Changing a nanobody against a FinO-like protein

The starting design is a 119-residue nanobody set mainly against loops and a short helical stretch of its target, the fertility inhibition FinO-like protein of Ancylothrix sp. D3o (possibly just one domain of it).

Target: MYYNQKIDSVQKQEQLCSQAVSIQSNLFGESMATAGKLELTIKINEFPDDVKTVENNWKQFEVDCDGKIITITVKPKVFKKLEDAQANYPMWVAAIAGKMGEATPNGFVLAEPAIQVFEKKPKEPKSASEAVATPN

Starting nanobody: QVQLQESGGGLVQAGGSLRLSCAASGSIIIFIELGWYRQAPGKLRELVAAIRGIRFTNYADSVKGRFTISRDNAKNTVYLQMNSLKAEDTAVYYCNAVRKRRGKDYQYWGQGTQVTVSS

Modelled complex:
């Protein structure tokens, strides 16, 4: 199974947001936009980088979806699903569902985030790849 | 930037036991694999034991049944319990951790701890 983050729904969301902007640009004409519902699912297969603790002990992290930076803030119990997956499964995928929230310079906030984790078939431990750089 | 520091090495008689510890400066939950390697003088560094998750382990044939790798995520520490030690186990032991970031694997190494097994 191929573990990557797909943001096809983000690209679709951008198209729908452009339609909403077009409606606003036509303030002196008629609305051309059709009503729609926008729902998002982000898939990740690695533990989040740079997790921050914010107010009420919530956990905040960012996901790079093909160049769009999606900000996700969840309760500690919801974040624990990722922690448990990382501790217990050699391989896993998380589906992070939500709605388009507030825009940010490089993306948006995921509103109403919910996380579901799926275990994947384990791989035997082995030596790391030849890559030796420490990421910054 | 995570740093790894080994401890617990030393001189021990054949048949004896040692427990190596590897303390991480940050959370070890970010690592997809943790392990121990060793290097004797004039030899290549070789895998001794590795662990993915809490129970998916791999051991070099030469240490199976004698060595046990384990981890304590609360203490950010990886252990190698070494029993029934032999002269052939004499080496510098290195802690290793692998992090997957943006689809690529990155390795982190400790400075090593000397284990010397006398007959």

Numbering runs sequentially along each chain, not by an antibody scheme. All structures and effects here are computed predictions, judged at the interface rather than measured.

In the binder's CDR1, I29 and I30 rest against target F47, and I29 also meets target E83 and Q86. CDR2 lies along target A87, P90, P122 and P125. In CDR3, R99 and R101 form salt bridges with target D49, and R102 with target D64. Each candidate is made from the baseline, the best design so far, and compared with it.

1. Binder Y106, in CDR3, has no lasting contact with the target. Does Y106->K do anything to predicted binding? Not really, and the baseline stays. The lysine finds no partner either, which probably explains why the added charge matters little.

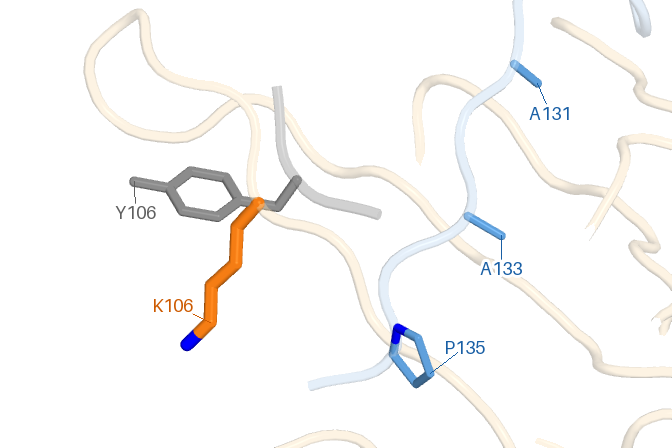
Y106->K near target A131, A133 and P135, with the old side chain gray, the new one orange and target residues blue. Throughout, dashed lines are the polar contacts of just the one model drawn; the text counts only contacts that most of the models share.

2. Binder I54, in CDR2, makes a backbone-to-backbone hydrogen bond with target A87. How would binding shift with I54->V? It would probably not shift, so the change is dropped. Valine keeps the bond and leans on A87, while binder R101 loses its close fit against target D49. The similar, branched side chain seems interchangeable with isoleucine.

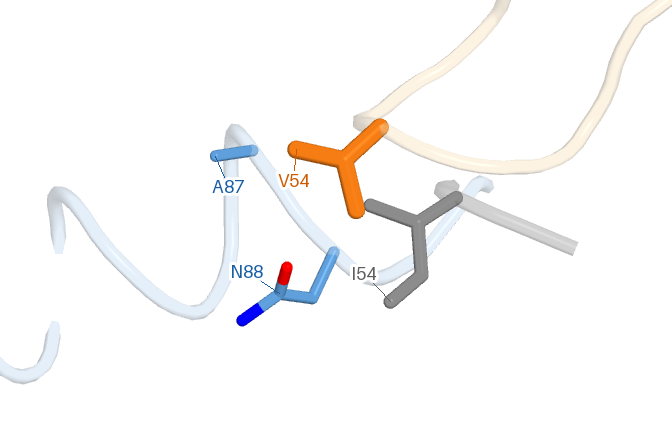
I54->V beside target A87 and N88.

3. Does Y106->H, replacing the binder's unengaged CDR3 tyrosine, make a better or a worse binder? Neither; it is predicted to stay comparable and is not kept. The pose moves and binder I54 settles against target A87, but histidine remains unengaged, suggesting that position 106 contributes little.

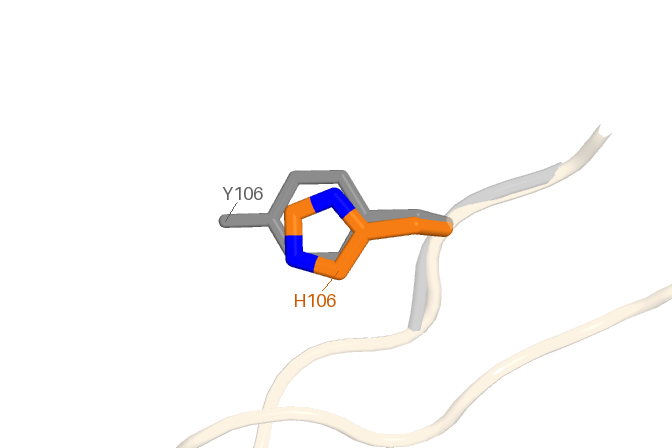
Y106->H, with the old binder laid onto the new pose and no target residue near enough to draw.

4. Does I54->A, at the binder's backbone link to target A87, affect binding? Yes, it is predicted to strengthen it, and this becomes the baseline. Alanine keeps that link, adds a backbone hydrogen bond with target N88 and nestles against it, although binder I29 and R101 fit less closely against target Q86 and D49, respectively. A side chain smaller than valine probably lets the backbones approach.

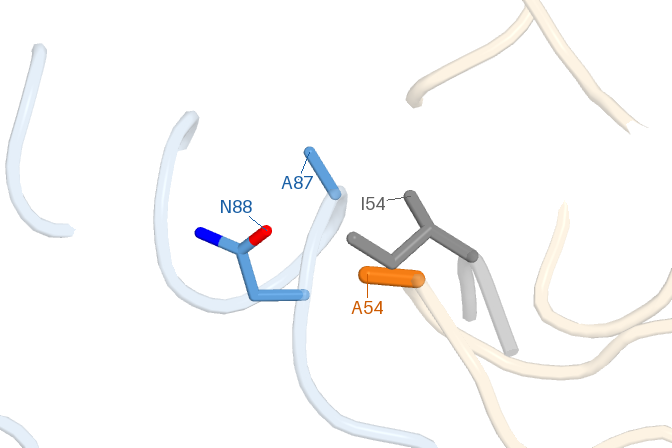
I54->A beside target A87 and N88.

5. Binder R102, in CDR3, lies against target D64 in a salt bridge and hydrogen-bonds to target E46 through its backbone. How would binding shift with R102->M? It would likely weaken greatly, and the change is rejected. The complex cannot be modelled with confidence, so the new contacts are unknown, but uncharged methionine cannot replace a salt bridge.

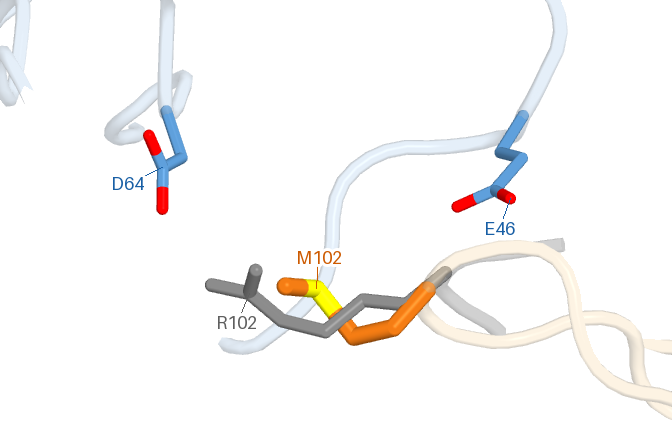
R102->M with target E46 and D64.

6. Binder K100, in CDR3, rests on target E46. Is the binder better or worse with K100->L? Worse, by prediction, so lysine stays. Leucine still touches E46, but binder A54 loses its hold on target N88, despite new contacts at target Q86 and K123. Leucine may supply the bulk without the positive charge that suits a glutamate.

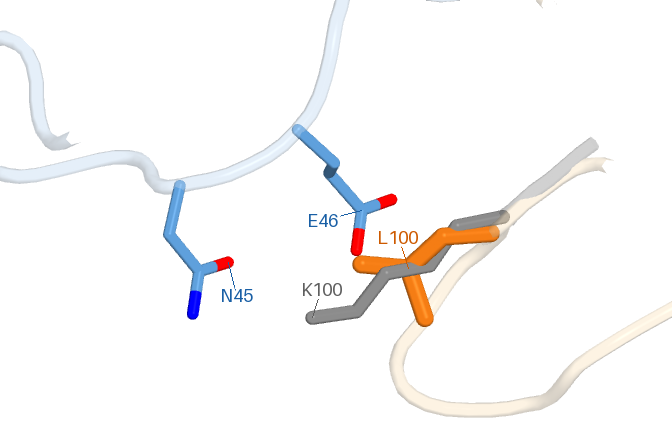
K100->L near target N45 and E46.

7. Binder Q107, in CDR3, makes no consistent target contact. Does Q107->H do anything to binding? Yes, it strengthens predicted binding and joins I54->A in the baseline. Histidine is no more engaged, but binder F31 gains a backbone hydrogen bond to target Q86 and binder R52 leaves target P125. The effect seems indirect, and the contacts do not clearly explain it.

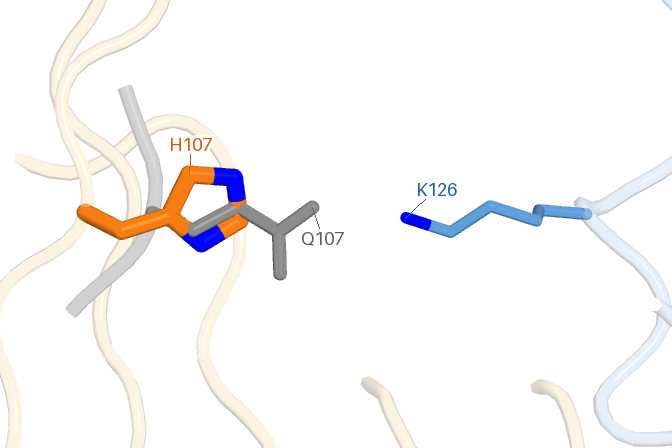
Q107->H near target K126.

8. Binder F56, in CDR2, sits against target P90, P122 and P125. How would binding respond to F56->Y? It would likely weaken, so phenylalanine stays. The pose shifts, tyrosine keeps only P90, and binder W109 parts from target P135. The added hydroxyl may fit poorly among these nonpolar proline rings.

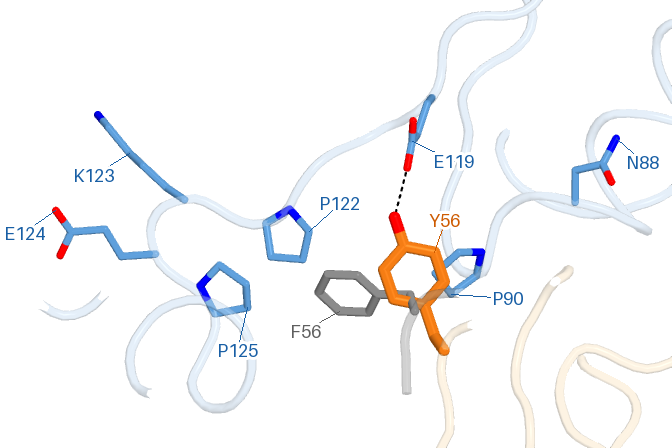
F56->Y with nearby target residues, including P90, P122 and P125.

9. Binder G53, in CDR2, only grazes the target from Q86 to P90. Does G53->R make a better or a worse binder? A far worse one in the prediction, and it is discarded. No reliable placement emerges. There may be no room for arginine here, or the loop may need glycine's backbone freedom.

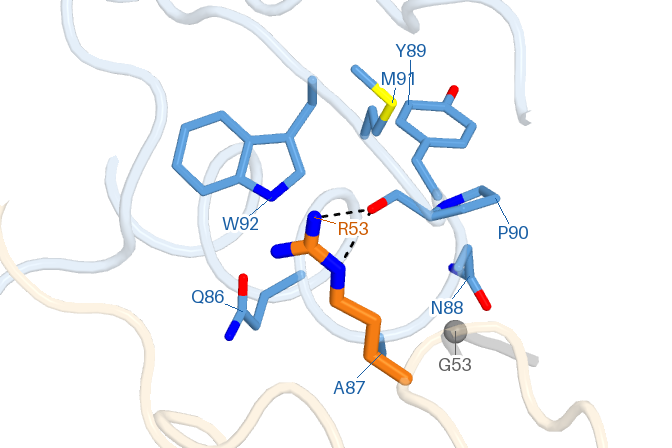
G53->R beside the target stretch from Q86 to W92.

10. Binder R52, in CDR2, leans on target P90. Does R52->W matter for binding? Yes, it sharply weakens predicted binding, so arginine stays. Tryptophan reaches target P90, P122, P125 and K126, but the pose moves. Hydrogen bonds from binder F31 to target Q86 and from binder A54 to target N88 disappear, and binder F56 leaves target P122. The ring apparently gains contacts at its neighbours' expense.

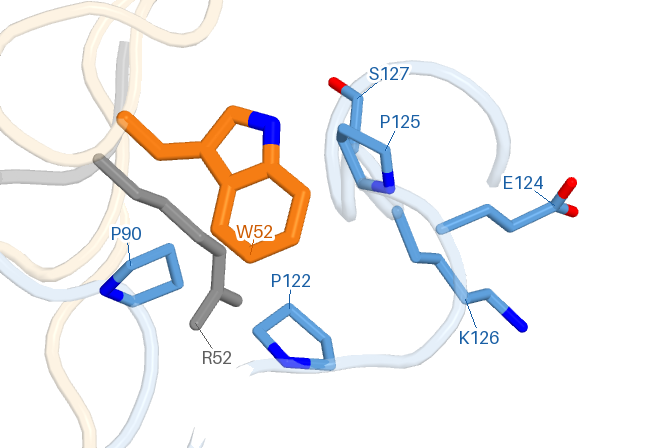
R52->W with nearby target residues, including P90, P122, P125 and K126.

11. Binder G103, in CDR3, hydrogen-bonds to target E46 through its backbone. How would binding shift with G103->A? It would probably weaken a great deal, and the change is dropped. That bond survives, but the pose alters and binder F31 loses its bond to target Q86. Perhaps the loop needs a bend that glycine adopts most easily.

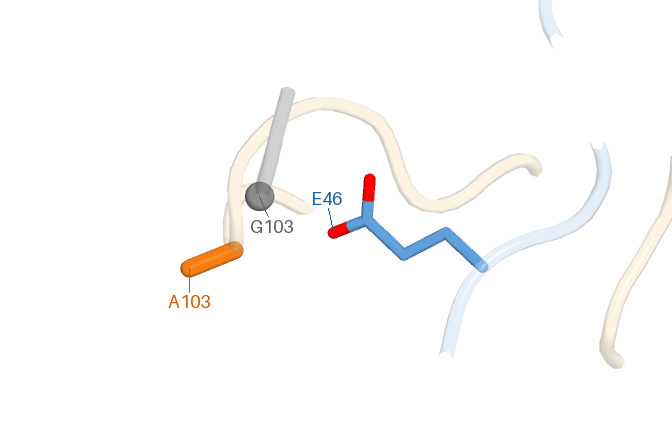
G103->A beside target E46.

12. Binder R101, in CDR3, forms a salt bridge with target D49. Would R101->H leave the binder better or worse? Worse, as modelled, so it is not kept. Histidine makes only a hydrogen bond to D49, while binder I30 and F31 lose contacts with target F47 and Q86, respectively. Shorter and mostly uncharged, histidine is probably a poorer partner for aspartate.

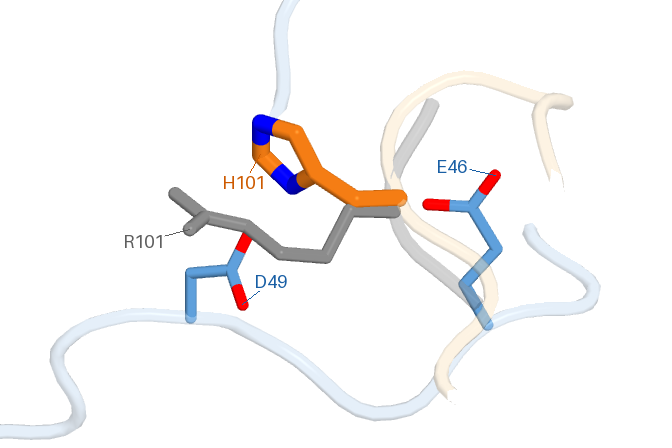
R101->H with target E46 and D49.

13. Does R52->S, replacing the binder arginine that lies on target P90, affect binding? Yes, it is expected to weaken it greatly, and the baseline holds. Serine loses touch with the target, the pose shifts, and binder F31, A54 and F56 lose the same contacts as with tryptophan. Arginine's particular length and shape may be what keeps CDR2 seated.

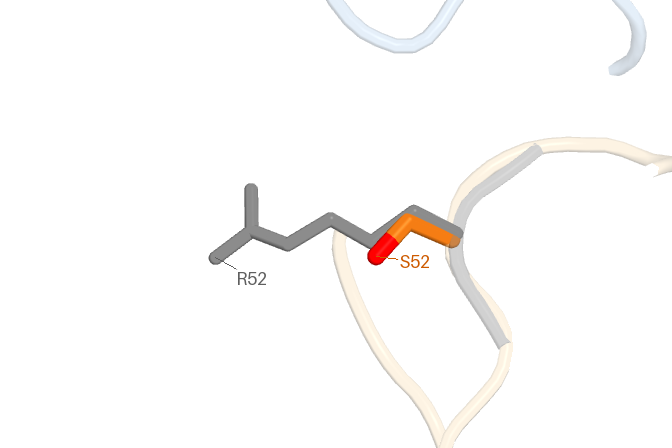
R52->S, with the old binder laid onto the new pose and no target residue near enough to draw.

14. Binder I29, in CDR1, presses on target E83 and makes a backbone hydrogen bond to target Q86. How would binding shift with I29->Q? It would likely weaken substantially, so isoleucine stays. Glutamine keeps the backbone bond, hydrogen-bonds to E83 and touches target F47. However, the pose moves, binder I30 loses target F47 and Q86, and binder R52 leaves target P90. A nonpolar side chain seems to position CDR1 better.

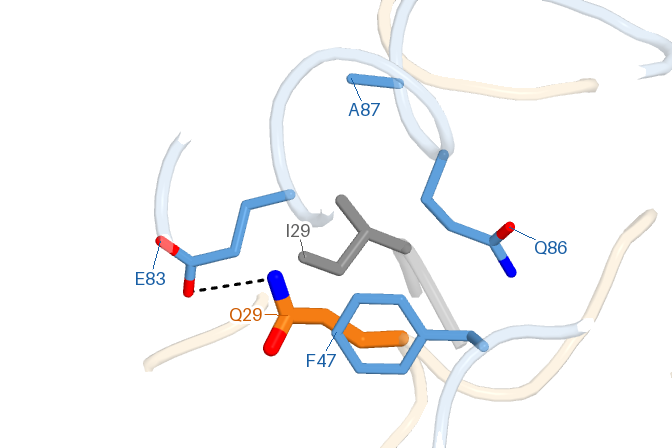
I29->Q among target F47, E83, Q86 and A87.

15. Binder A54 shares backbone hydrogen bonds with target A87 and N88. Is the binder better or worse with A54->P? Far worse by prediction, so alanine remains. The modelled pose is too uncertain to read, but proline lacks a backbone NH and restricts the loop, either of which could disrupt this pairing.

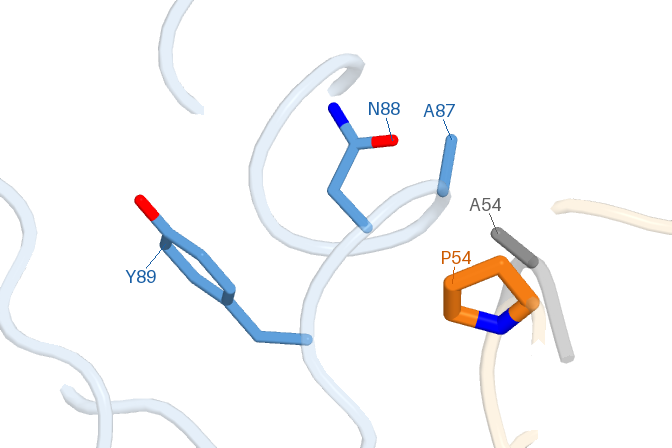
A54->P beside target A87, N88 and Y89.

16. Binder I32, in CDR1, just brushes target Q86. Does I32->N do anything to binding? Yes, it is predicted to strengthen it, and it enters the baseline alongside I54->A and Q107->H. Asparagine also only brushes Q86, and binder F31 loses its bond to that residue. The contacts do not explain the gain, though they suggest that the F31 bond is dispensable.

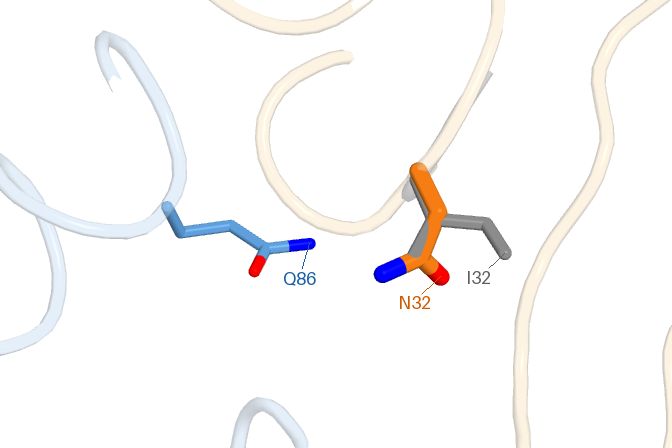
I32->N near target Q86.

17. How would binding shift with K100->G, at the binder lysine resting on target E46? It would likely weaken severely, and the change is rejected. Glycine scarcely reaches E46, binder G103 loses its bond to that residue, and binder I30 leaves target F47. New contacts from binder I29 and F56 do not compensate. Removing the side chain probably loosens CDR3.

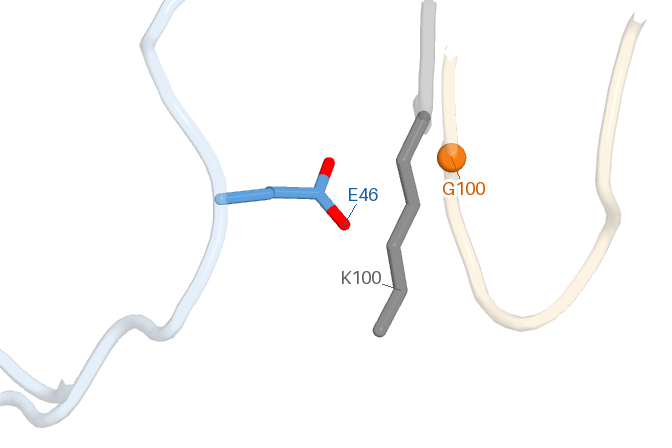
K100->G beside target E46.

18. Does K100->A, at that same binder contact with target E46, make a better or a worse binder? A much worse one, as computed, so lysine stays. Alanine hardly meets E46, although binder I29 gains contact with target F47 and Q86. Since leucine costs less than alanine or glycine, reach seems important here, with charge probably helping too.

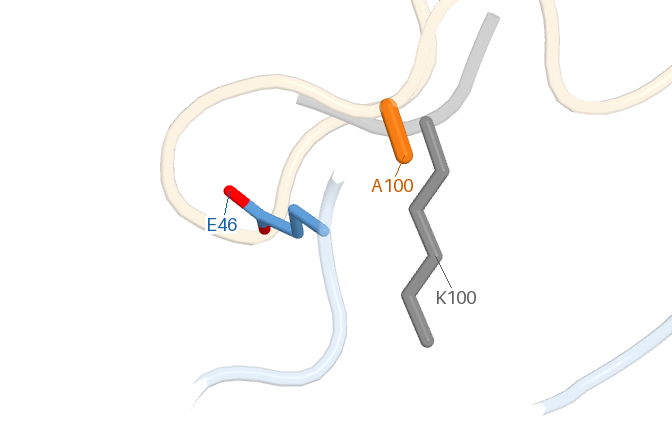
K100->A beside target E46.

The best design carries I32->N/I54->A/Q107->H. It is predicted to bind far better than the start, with moderate confidence in the modelled interface.

Final nanobody: QVQLQESGGGLVQAGGSLRLSCAASGSIIIFNELGWYRQAPGKLRELVAAIRGARFTNYADSVKGRFTISRDNAKNTVYLQMNSLKAEDTAVYYCNAVRKRRGKDYHYWGQGTQVTVSS

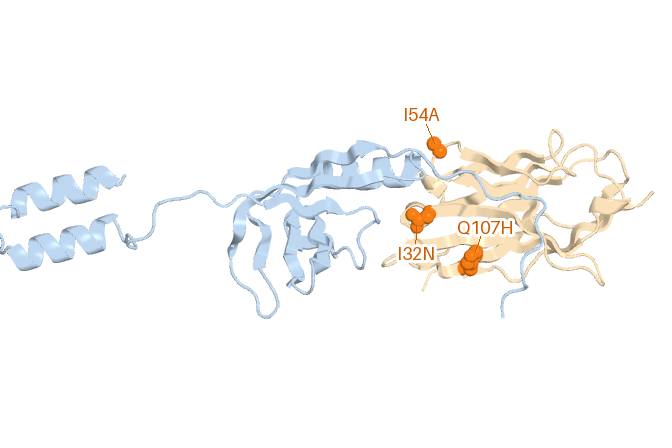
The whole final complex, with the target pale blue, the binder pale orange and side chains that differ from the start as orange spheres.

Against the target's acidic E46, D49 and D64, the predictions favor long, positively charged side chains in binder CDR3: K100, R101 and R102, followed by a flexible G103. Binder R99 also pairs with target D49, though it is never varied.

Along the target's A87, N88 and proline-rich surface, they favor binder R52, G53, a small A54 with its backbone free to pair, and a nonpolar F56 ring. In CDR1, they favor hydrophobic I29 against target E83, with I30 covering target F47. Binder framework residues Y37, R45, L47 and W109 meet the target's C-terminal tail, but their importance is untested. Binder N32 and H107 are favored for unclear reasons, and position 106 tolerates both lysine and histidine.

The predictions argue against removing the CDR3 charges at binder positions 100 to 102, replacing G53 or G103, putting proline at 54, and adding polarity at 29 or 56. They also disfavor extra contacts, such as tryptophan's at 52, that come with unseating neighbouring residues.